Engineer: What surface does this nanobody cover? The target is a Cyanovirin-N domain-containing protein from Sordariomycetes: MKSSGLISTLMAAALLPAAQATWCQFFYDDHCSNSASGSTNFDCANNNIFPNNGGYVKCHRTKANHQACQVHRCPDGSCTTGKTYNVLADESCINLEGAGPYYQLHIS

The starting binder is: QVQLQESGGGLVQAGGSLRLSCVASGRSISDDDMVWFRQAPGKERKFVAAIDGGRTYYAESVKGRFTISRDNAKNTVHLQMNSLKPEDTAVYYCHSVNEALMENYWGKGTQVTVSS

The predicted pose of the binder on its target:
Amino acid sequence: MKSSGLISTLMAAALLPAAQATWCQFFYDDHCSNSASGSTNFDCANNNIFPNNGGYVKCHRTKANHQACQVHRCPDGSCTTGKTYNVLADESCINLEGAGPYYQLHIS
Amino acid sequence: QVQLQESGGGLVQAGGSLRLSCVASGRSISDDDMVWFRQAPGKERKFVAAIDGGRTYYAESVKGRFTISRDNAKNTVHLQMNSLKPEDTAVYYCHSVNEALMENYWGKGTQVTVSS
Repeated sequence: MKSSGLISTLMAAALLPAAQATWCQFFYDDHCSNSASGSTNFDCANNNIFPNNGGYVKCHRTKANHQACQVHRCPDGSCTTGKTYNVLADESCINLEGAGPYYQLHIS
Repeated sequence: QVQLQESGGGLVQAGGSLRLSCVASGRSISDDDMVWFRQAPGKERKFVAAIDGGRTYYAESVKGRFTISRDNAKNTVHLQMNSLKPEDTAVYYCHSVNEALMENYWGKGTQVTVSS
């Protein structure tokens, strides 16, 4: 067993981590049919603040049930204020009661 | 890198019309999501309209009255505002988002005041 293999698996296993991830997409419409900023899936484990003007969100997970994503809608890029929504990773289209303009995600 | 400049605001009677423009410099915004927000005093900025590619989206409160459009040759986005109401009074901001470049920019805003 080599510790260098663990580092290598991050590069080679880029396809594998998706099974553990909860991902969200943002939309302009209340049926979650018209993605905001393309069709990008945002990883709930990536806590970077990002700009997005969608007002609706749909989150999913490839395997586990009951995973949720805390979706923080922020009025500015500091994300020190704003509203947070606990969004189940079940493909439900959730109204965020406003359109960004910034978001920060956390795994629940 | 990108500067956005709004214009076309002003004072108008209820029922009137205004046309806002948002002109970009520094690079083409043809691939950006372009969005108008508005902010009344003491309130959070609220979504008004967006244009993404050839598709347009509107807040319920402005549907049928406002029209967003894009003129890529002039690197400009417009907001045509018809049948204006006092509750449309706000500072209007243009916001560009380019997800591929991970860039976003705000204009400085233009005041719209609708008197009854």

Analyst: It covers mostly loops, including the target's Y28, N34, S37, P51, N53 and P101, along with R73 and Y102 on strands. Numbering is sequential along each chain. Every structure and binding effect we discuss is predicted by computation, not measured. Each candidate is compared with the template, the best design so far.

Engineer: What about D33S's loop neighbours left alone and the binder given D33→S + H95→R + V97→A? In CDR1, D33 hydrogen-bonds to target Y28 and S37. In CDR3, H95 hydrogen-bonds to N53 and V97 rests on P51.

Analyst: Predicted binding is sharply reduced, and the model cannot place the binder reliably. Three contact residues change together, so none can be singled out.

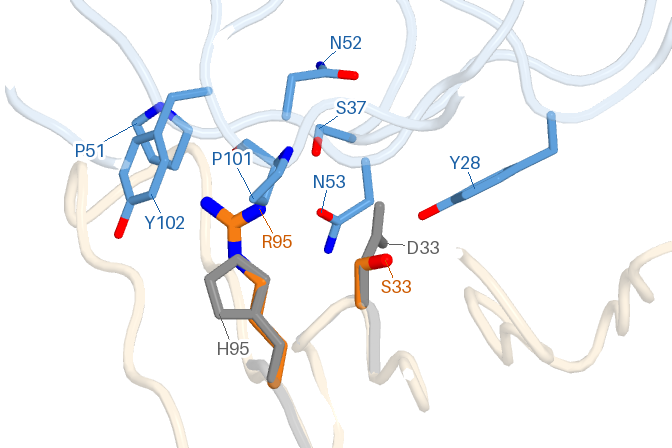
D33→S and H95→R are shown near target Y28, S37 and N53, with old side chains gray, new ones orange and target residues blue. Dashes in these pictures mark polar contacts in a single prediction; the description keeps to bonds found in a majority of the models.

Engineer: And D33→W alone, replacing the partner of target Y28 and S37?

Analyst: It scores far below the template, with no dependable docking. Tryptophan probably crowds this spot, and it cannot accept hydrogen bonds as aspartate does.

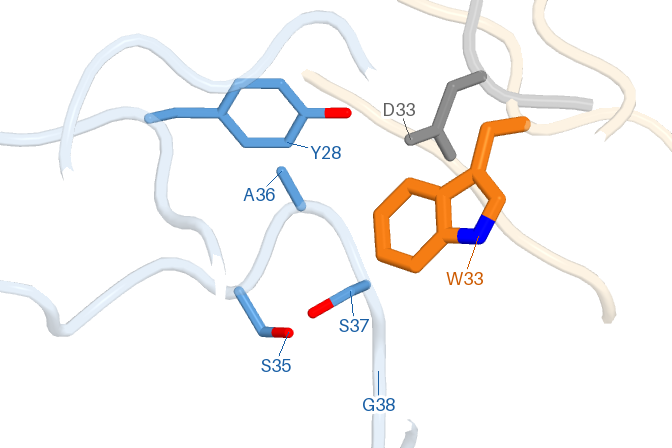
D33→W is shown with target Y28, A36 and S37.

Engineer: How does D33→H + V97→L fare, at the positions facing target Y28, S37 and P51?

Analyst: Computed binding goes up, making this the template. The binder shifts: H33 only grazes Y28 and N53, while L97 lies against P51, N52 and N53. Binder D52 gains a hydrogen bond to Y28, and E44 loses its salt bridge to R73. Leucine's wider contact may help, but the mutations are not separated.

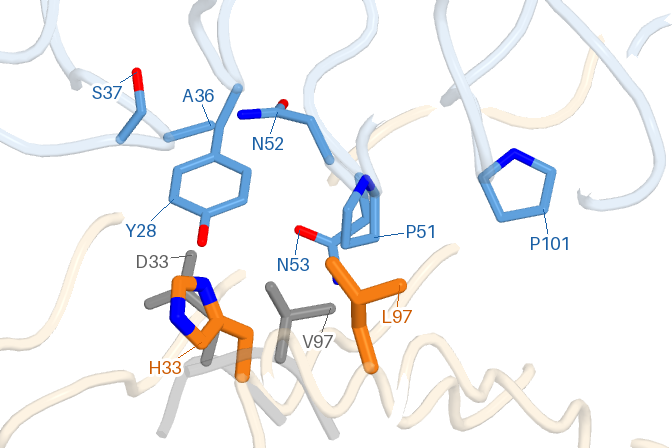
V97→L and D33→H are shown with target Y28, P51, N52 and N53.

Engineer: In that pose, CDR3's E99 sits against target P51. What does E99→V do?

Analyst: This candidate is more likely to bind, by the model, and is carried forward. V99 touches the same proline. A nonpolar side chain probably suits that ring better than a charge that is costly to remove from water.

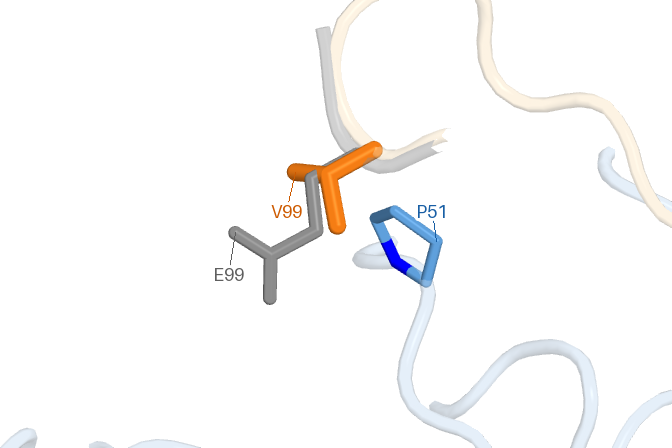
E99→V is shown beside target P51.

Engineer: CDR2's Y58 makes a backbone hydrogen bond to target N34. What happens with Y58→F?

Analyst: Predicted binding is essentially unchanged, so the template stays. F58 only brushes N34. The tyrosine hydroxyl seems dispensable, consistent with a contact made through the backbone.

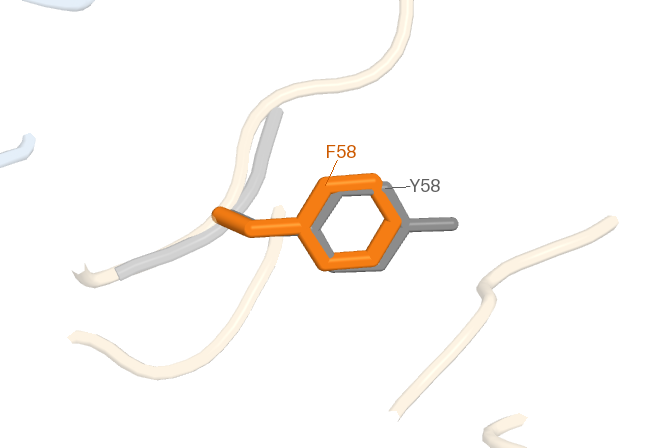
Y58→F is shown, with no target residue near enough to draw.

Engineer: And Y58→L + V99→L, where the old residues meet target N34 and P51?

Analyst: Computed binding goes down steeply. L58 hardly reaches N34, and L99 only skims S37 and P51. Phenylalanine loosened the N34 contact without harm, so the cause may instead be losing the ring at 58 or enlarging 99.

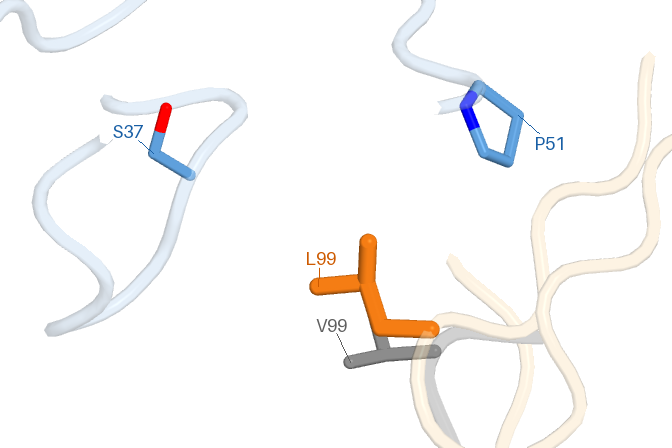
V99→L is shown with target S37 and P51.

Engineer: Consider D52→N + M102→L + N104→D. Binder D52 hydrogen-bonds to target Y28. In CDR3, M102 touches P51 and Y102, bonding to the latter through backbone, and N104 rests on P101.

Analyst: By the model, it is much less likely to bind. L102 and D104 keep those contacts, and binder E103 adds a backbone bond to Y102, but N52 on the binder just grazes Y28 and A36. The lost hydrogen bond to Y28 is a plausible cause, though not an isolated one.

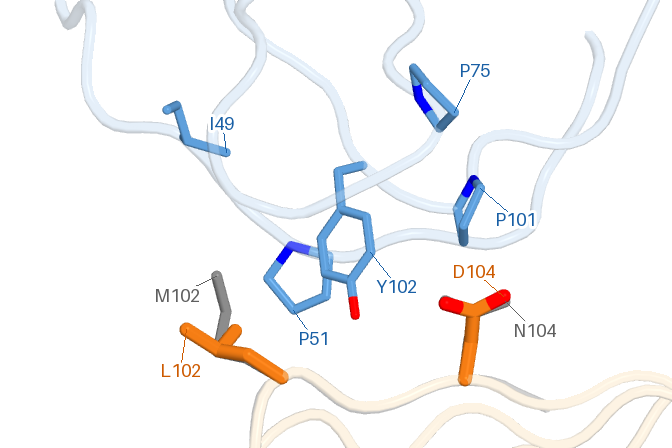
M102→L and N104→D are shown with target P51, P101 and Y102.

Engineer: What about H33→E + L97→V + N104→H? H33 lightly touches target Y28, A36 and N53, L97 covers P51 through N53, and N104 meets P101.

Analyst: Predicted binding is greatly reduced, and no trustworthy pose emerges. Glutamate may be too long at 33, but the three effects cannot be untangled.

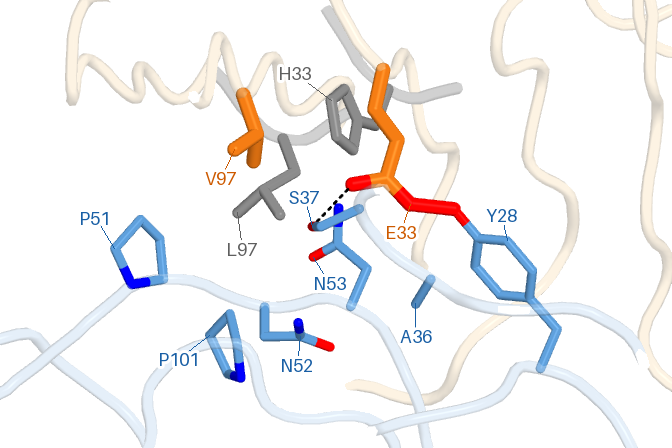
H33→E and L97→V are shown with target Y28, A36, P51 and N53.

Engineer: Suppose only L97→F, against target P51, N52 and N53?

Analyst: That scores well below the template, with the binder's placement uncertain. A rigid aromatic ring is probably too large for a space that accepts valine or leucine.

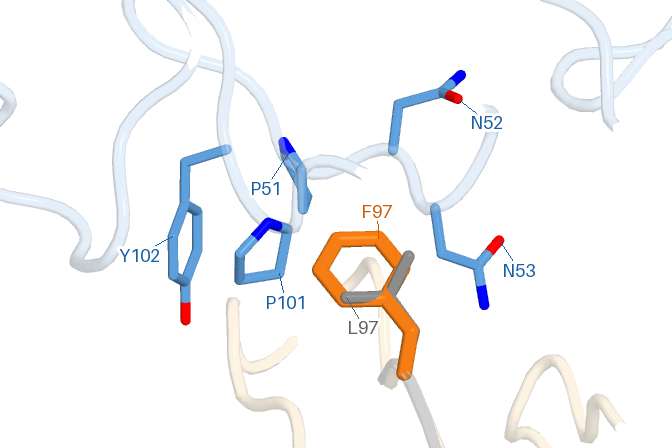
L97→F is shown with target P51, N52 and N53.

Engineer: How about L97→V + M102→L + N104→D? The old residues touch target P51 through N53, P51 and Y102, and P101, respectively.

Analyst: Predicted binding is improved, and all three mutations enter the template. The binder repositions. V97 keeps P51, L102 moves onto F42 and F50, and D104 touches P51 and hydrogen-bonds to Y102. H33 now lies against Y28 and A36, with a hydrogen bond to Y28. Leucine against two phenylalanines plausibly buries useful nonpolar surface. Yet the same mutations at 102 and 104 fared badly alongside D52→N and with L97 retained, so their value appears to depend on context.

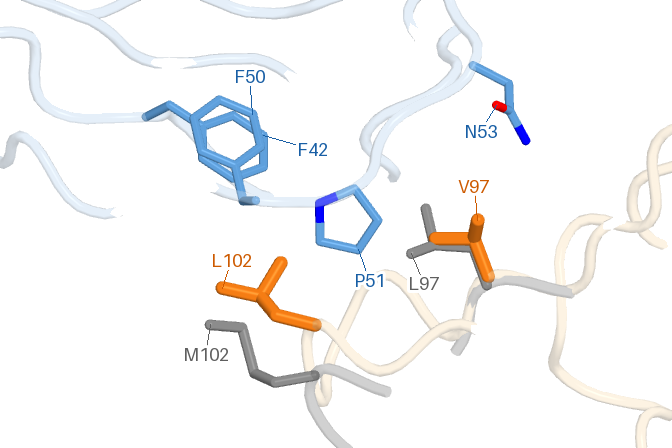
M102→L and L97→V are shown with target F42, F50 and P51.

Engineer: With H33 on target Y28 and A36, what does H33→K do?

Analyst: Computed binding goes down a long way, leaving no convincing complex. Lysine is long and charged, and probably cannot reproduce histidine's close fit and hydrogen bond.

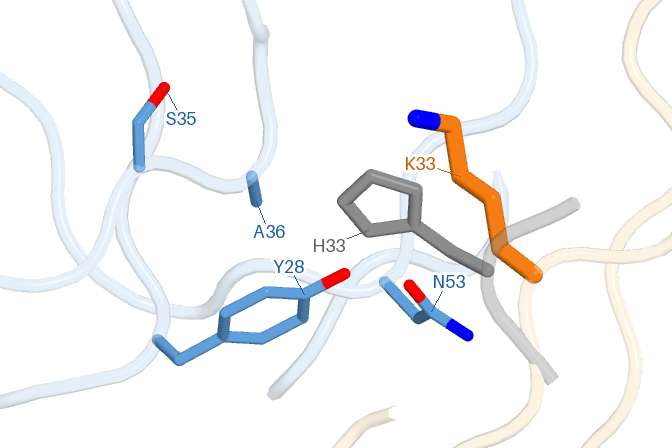
H33→K is shown with target Y28, A36 and N53.

Engineer: And A50→I + H95→Q + V97→Q? CDR2's A50 touches target Y28, H95 bonds to N53, and V97 sits on P51.

Analyst: The model finds it far less likely to bind and settles on no clear pose. Crowding at Y28, an altered bond to N53 or a polar amide against P51 could each contribute.

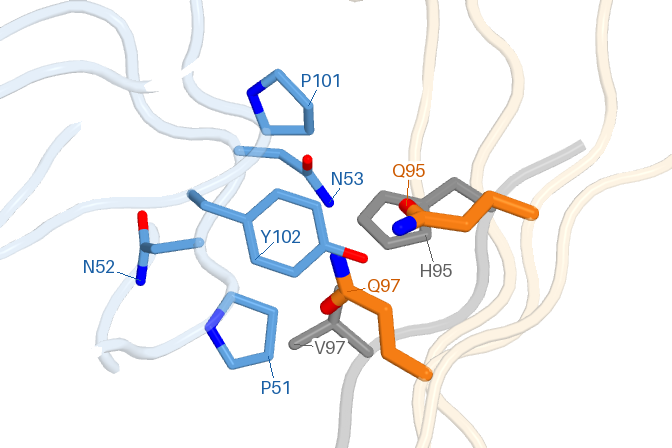
V97→Q and H95→Q are shown with target P51, N52 and N53.

Engineer: Binder A50 and Y57 both lean on target Y28, and Y57 also meets N34. What comes of A50→L + Y57→F?

Analyst: Predicted binding is heavily reduced. Both new residues keep those contacts, but the binder moves, so H33 and F47 no longer pack against Y28 and L102 leaves F50. The bulkier leucine may push the binder away, although the missing hydroxyl could also matter.

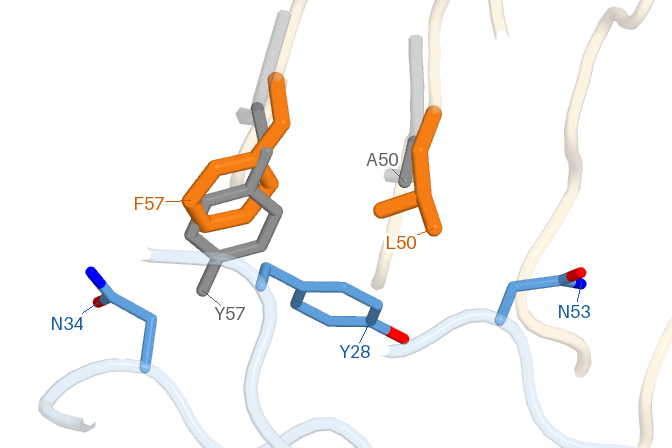
Y57→F and A50→L are shown with target Y28 and N34.

Engineer: What about V35→I + Y57→K? CDR1's V35 touches target N53, while Y57 covers Y28 and N34.

Analyst: It scores far below the template and has no reliable placement. Lysine gives up a flat surface against Y28, and isoleucine may crowd N53. Either could be responsible.

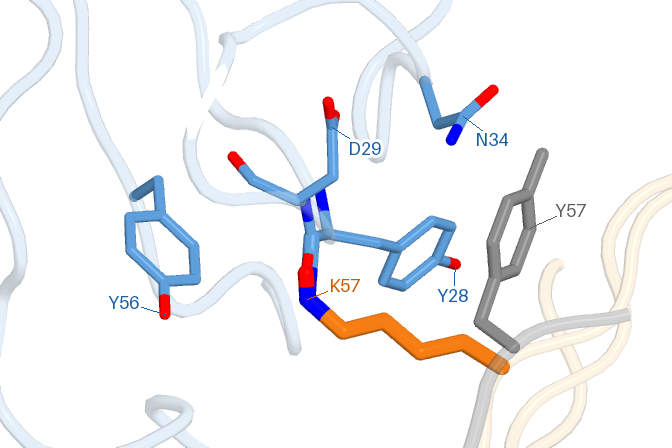
Y57→K is shown with target Y28, D29 and N34.

Engineer: Take Y57→D + L102→N + D104→I. These replace the partners of target Y28 and N34, of F42 and F50, and of P51 and Y102.

Analyst: Computed binding goes down markedly, and the docking becomes uncertain. Two ring-facing residues become small and polar while a hydrogen-bonding one turns nonpolar, so several mismatches are plausible.

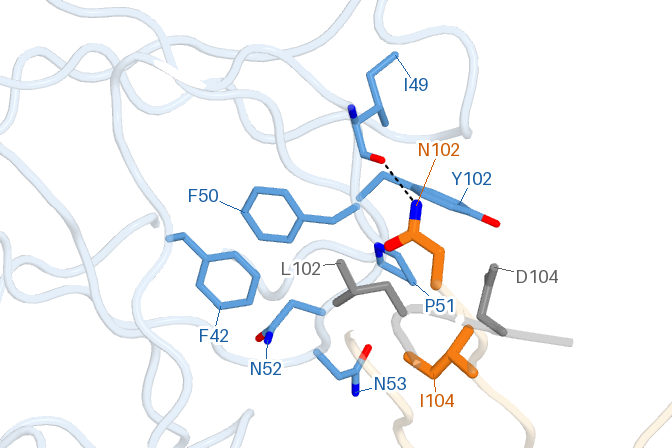
D104→I and L102→N are shown with target F42, F50, P51 and Y102.

Engineer: And D104→L alone, where aspartate touches target P51 and bonds to Y102?

Analyst: It is much less likely to bind, by the model, which offers no credible pose. Leucine is similar in shape but its side chain cannot hydrogen-bond, suggesting that polarity matters here.

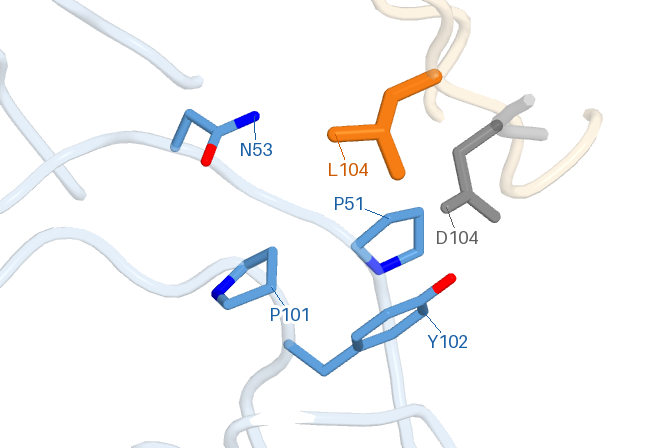
D104→L is shown with target P51, P101 and Y102.

Engineer: What does H33→N do to the contact with target Y28 and A36?

Analyst: Predicted binding is about level, and H33 stays. N33 hydrogen-bonds to Y28 and N53, and binder D52 also engages Y28, while F47 loses Y28 and L102 loses F50. The gains and losses may roughly cancel.

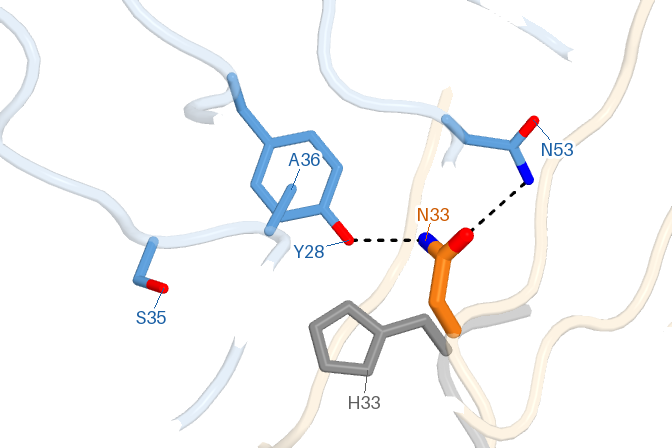
H33→N is shown with target Y28, A36 and N53.

Engineer: Which design comes out best overall?

Analyst: The one carrying D33→H + E99→V + M102→L + N104→D, with position 97 back at valine. Its predicted binding is greatly improved over the start, and its modelled interface is confident. Its sequence is: QVQLQESGGGLVQAGGSLRLSCVASGRSISDDHMVWFRQAPGKERKFVAAIDGGRTYYAESVKGRFTISRDNAKNTVHLQMNSLKPEDTAVYYCHSVNVALLEDYWGKGTQVTVSS

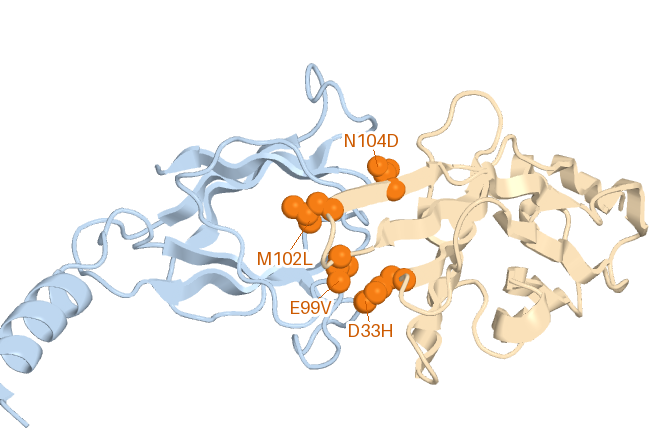
The final complex shows the target in pale blue and the binder in pale orange, with side chains that differ from the start as orange spheres.

Engineer: So what does this target want from a binder?

Analyst: The predictions favor surrounding target Y28 with binder F47, A50, Y57 and a compact hydrogen-bonding residue at 33, histidine or asparagine. In CDR3 they favor a modest aliphatic residue at 97 against P51, valine at 99 near S37, and leucine at 102 against F42 and F50. Target Y102 takes hydrogen bonds from binder D104 and framework W106. Binder V35, F37 and H95 meet N53, and E44 pairs with R73, though none of these four is tested alone.

The predictions disfavor tryptophan or lysine at 33, phenylalanine at 97 and leucine at 104. Enlarging A50 or replacing Y57 or H95 also looks risky, but that evidence comes only from combined mutations.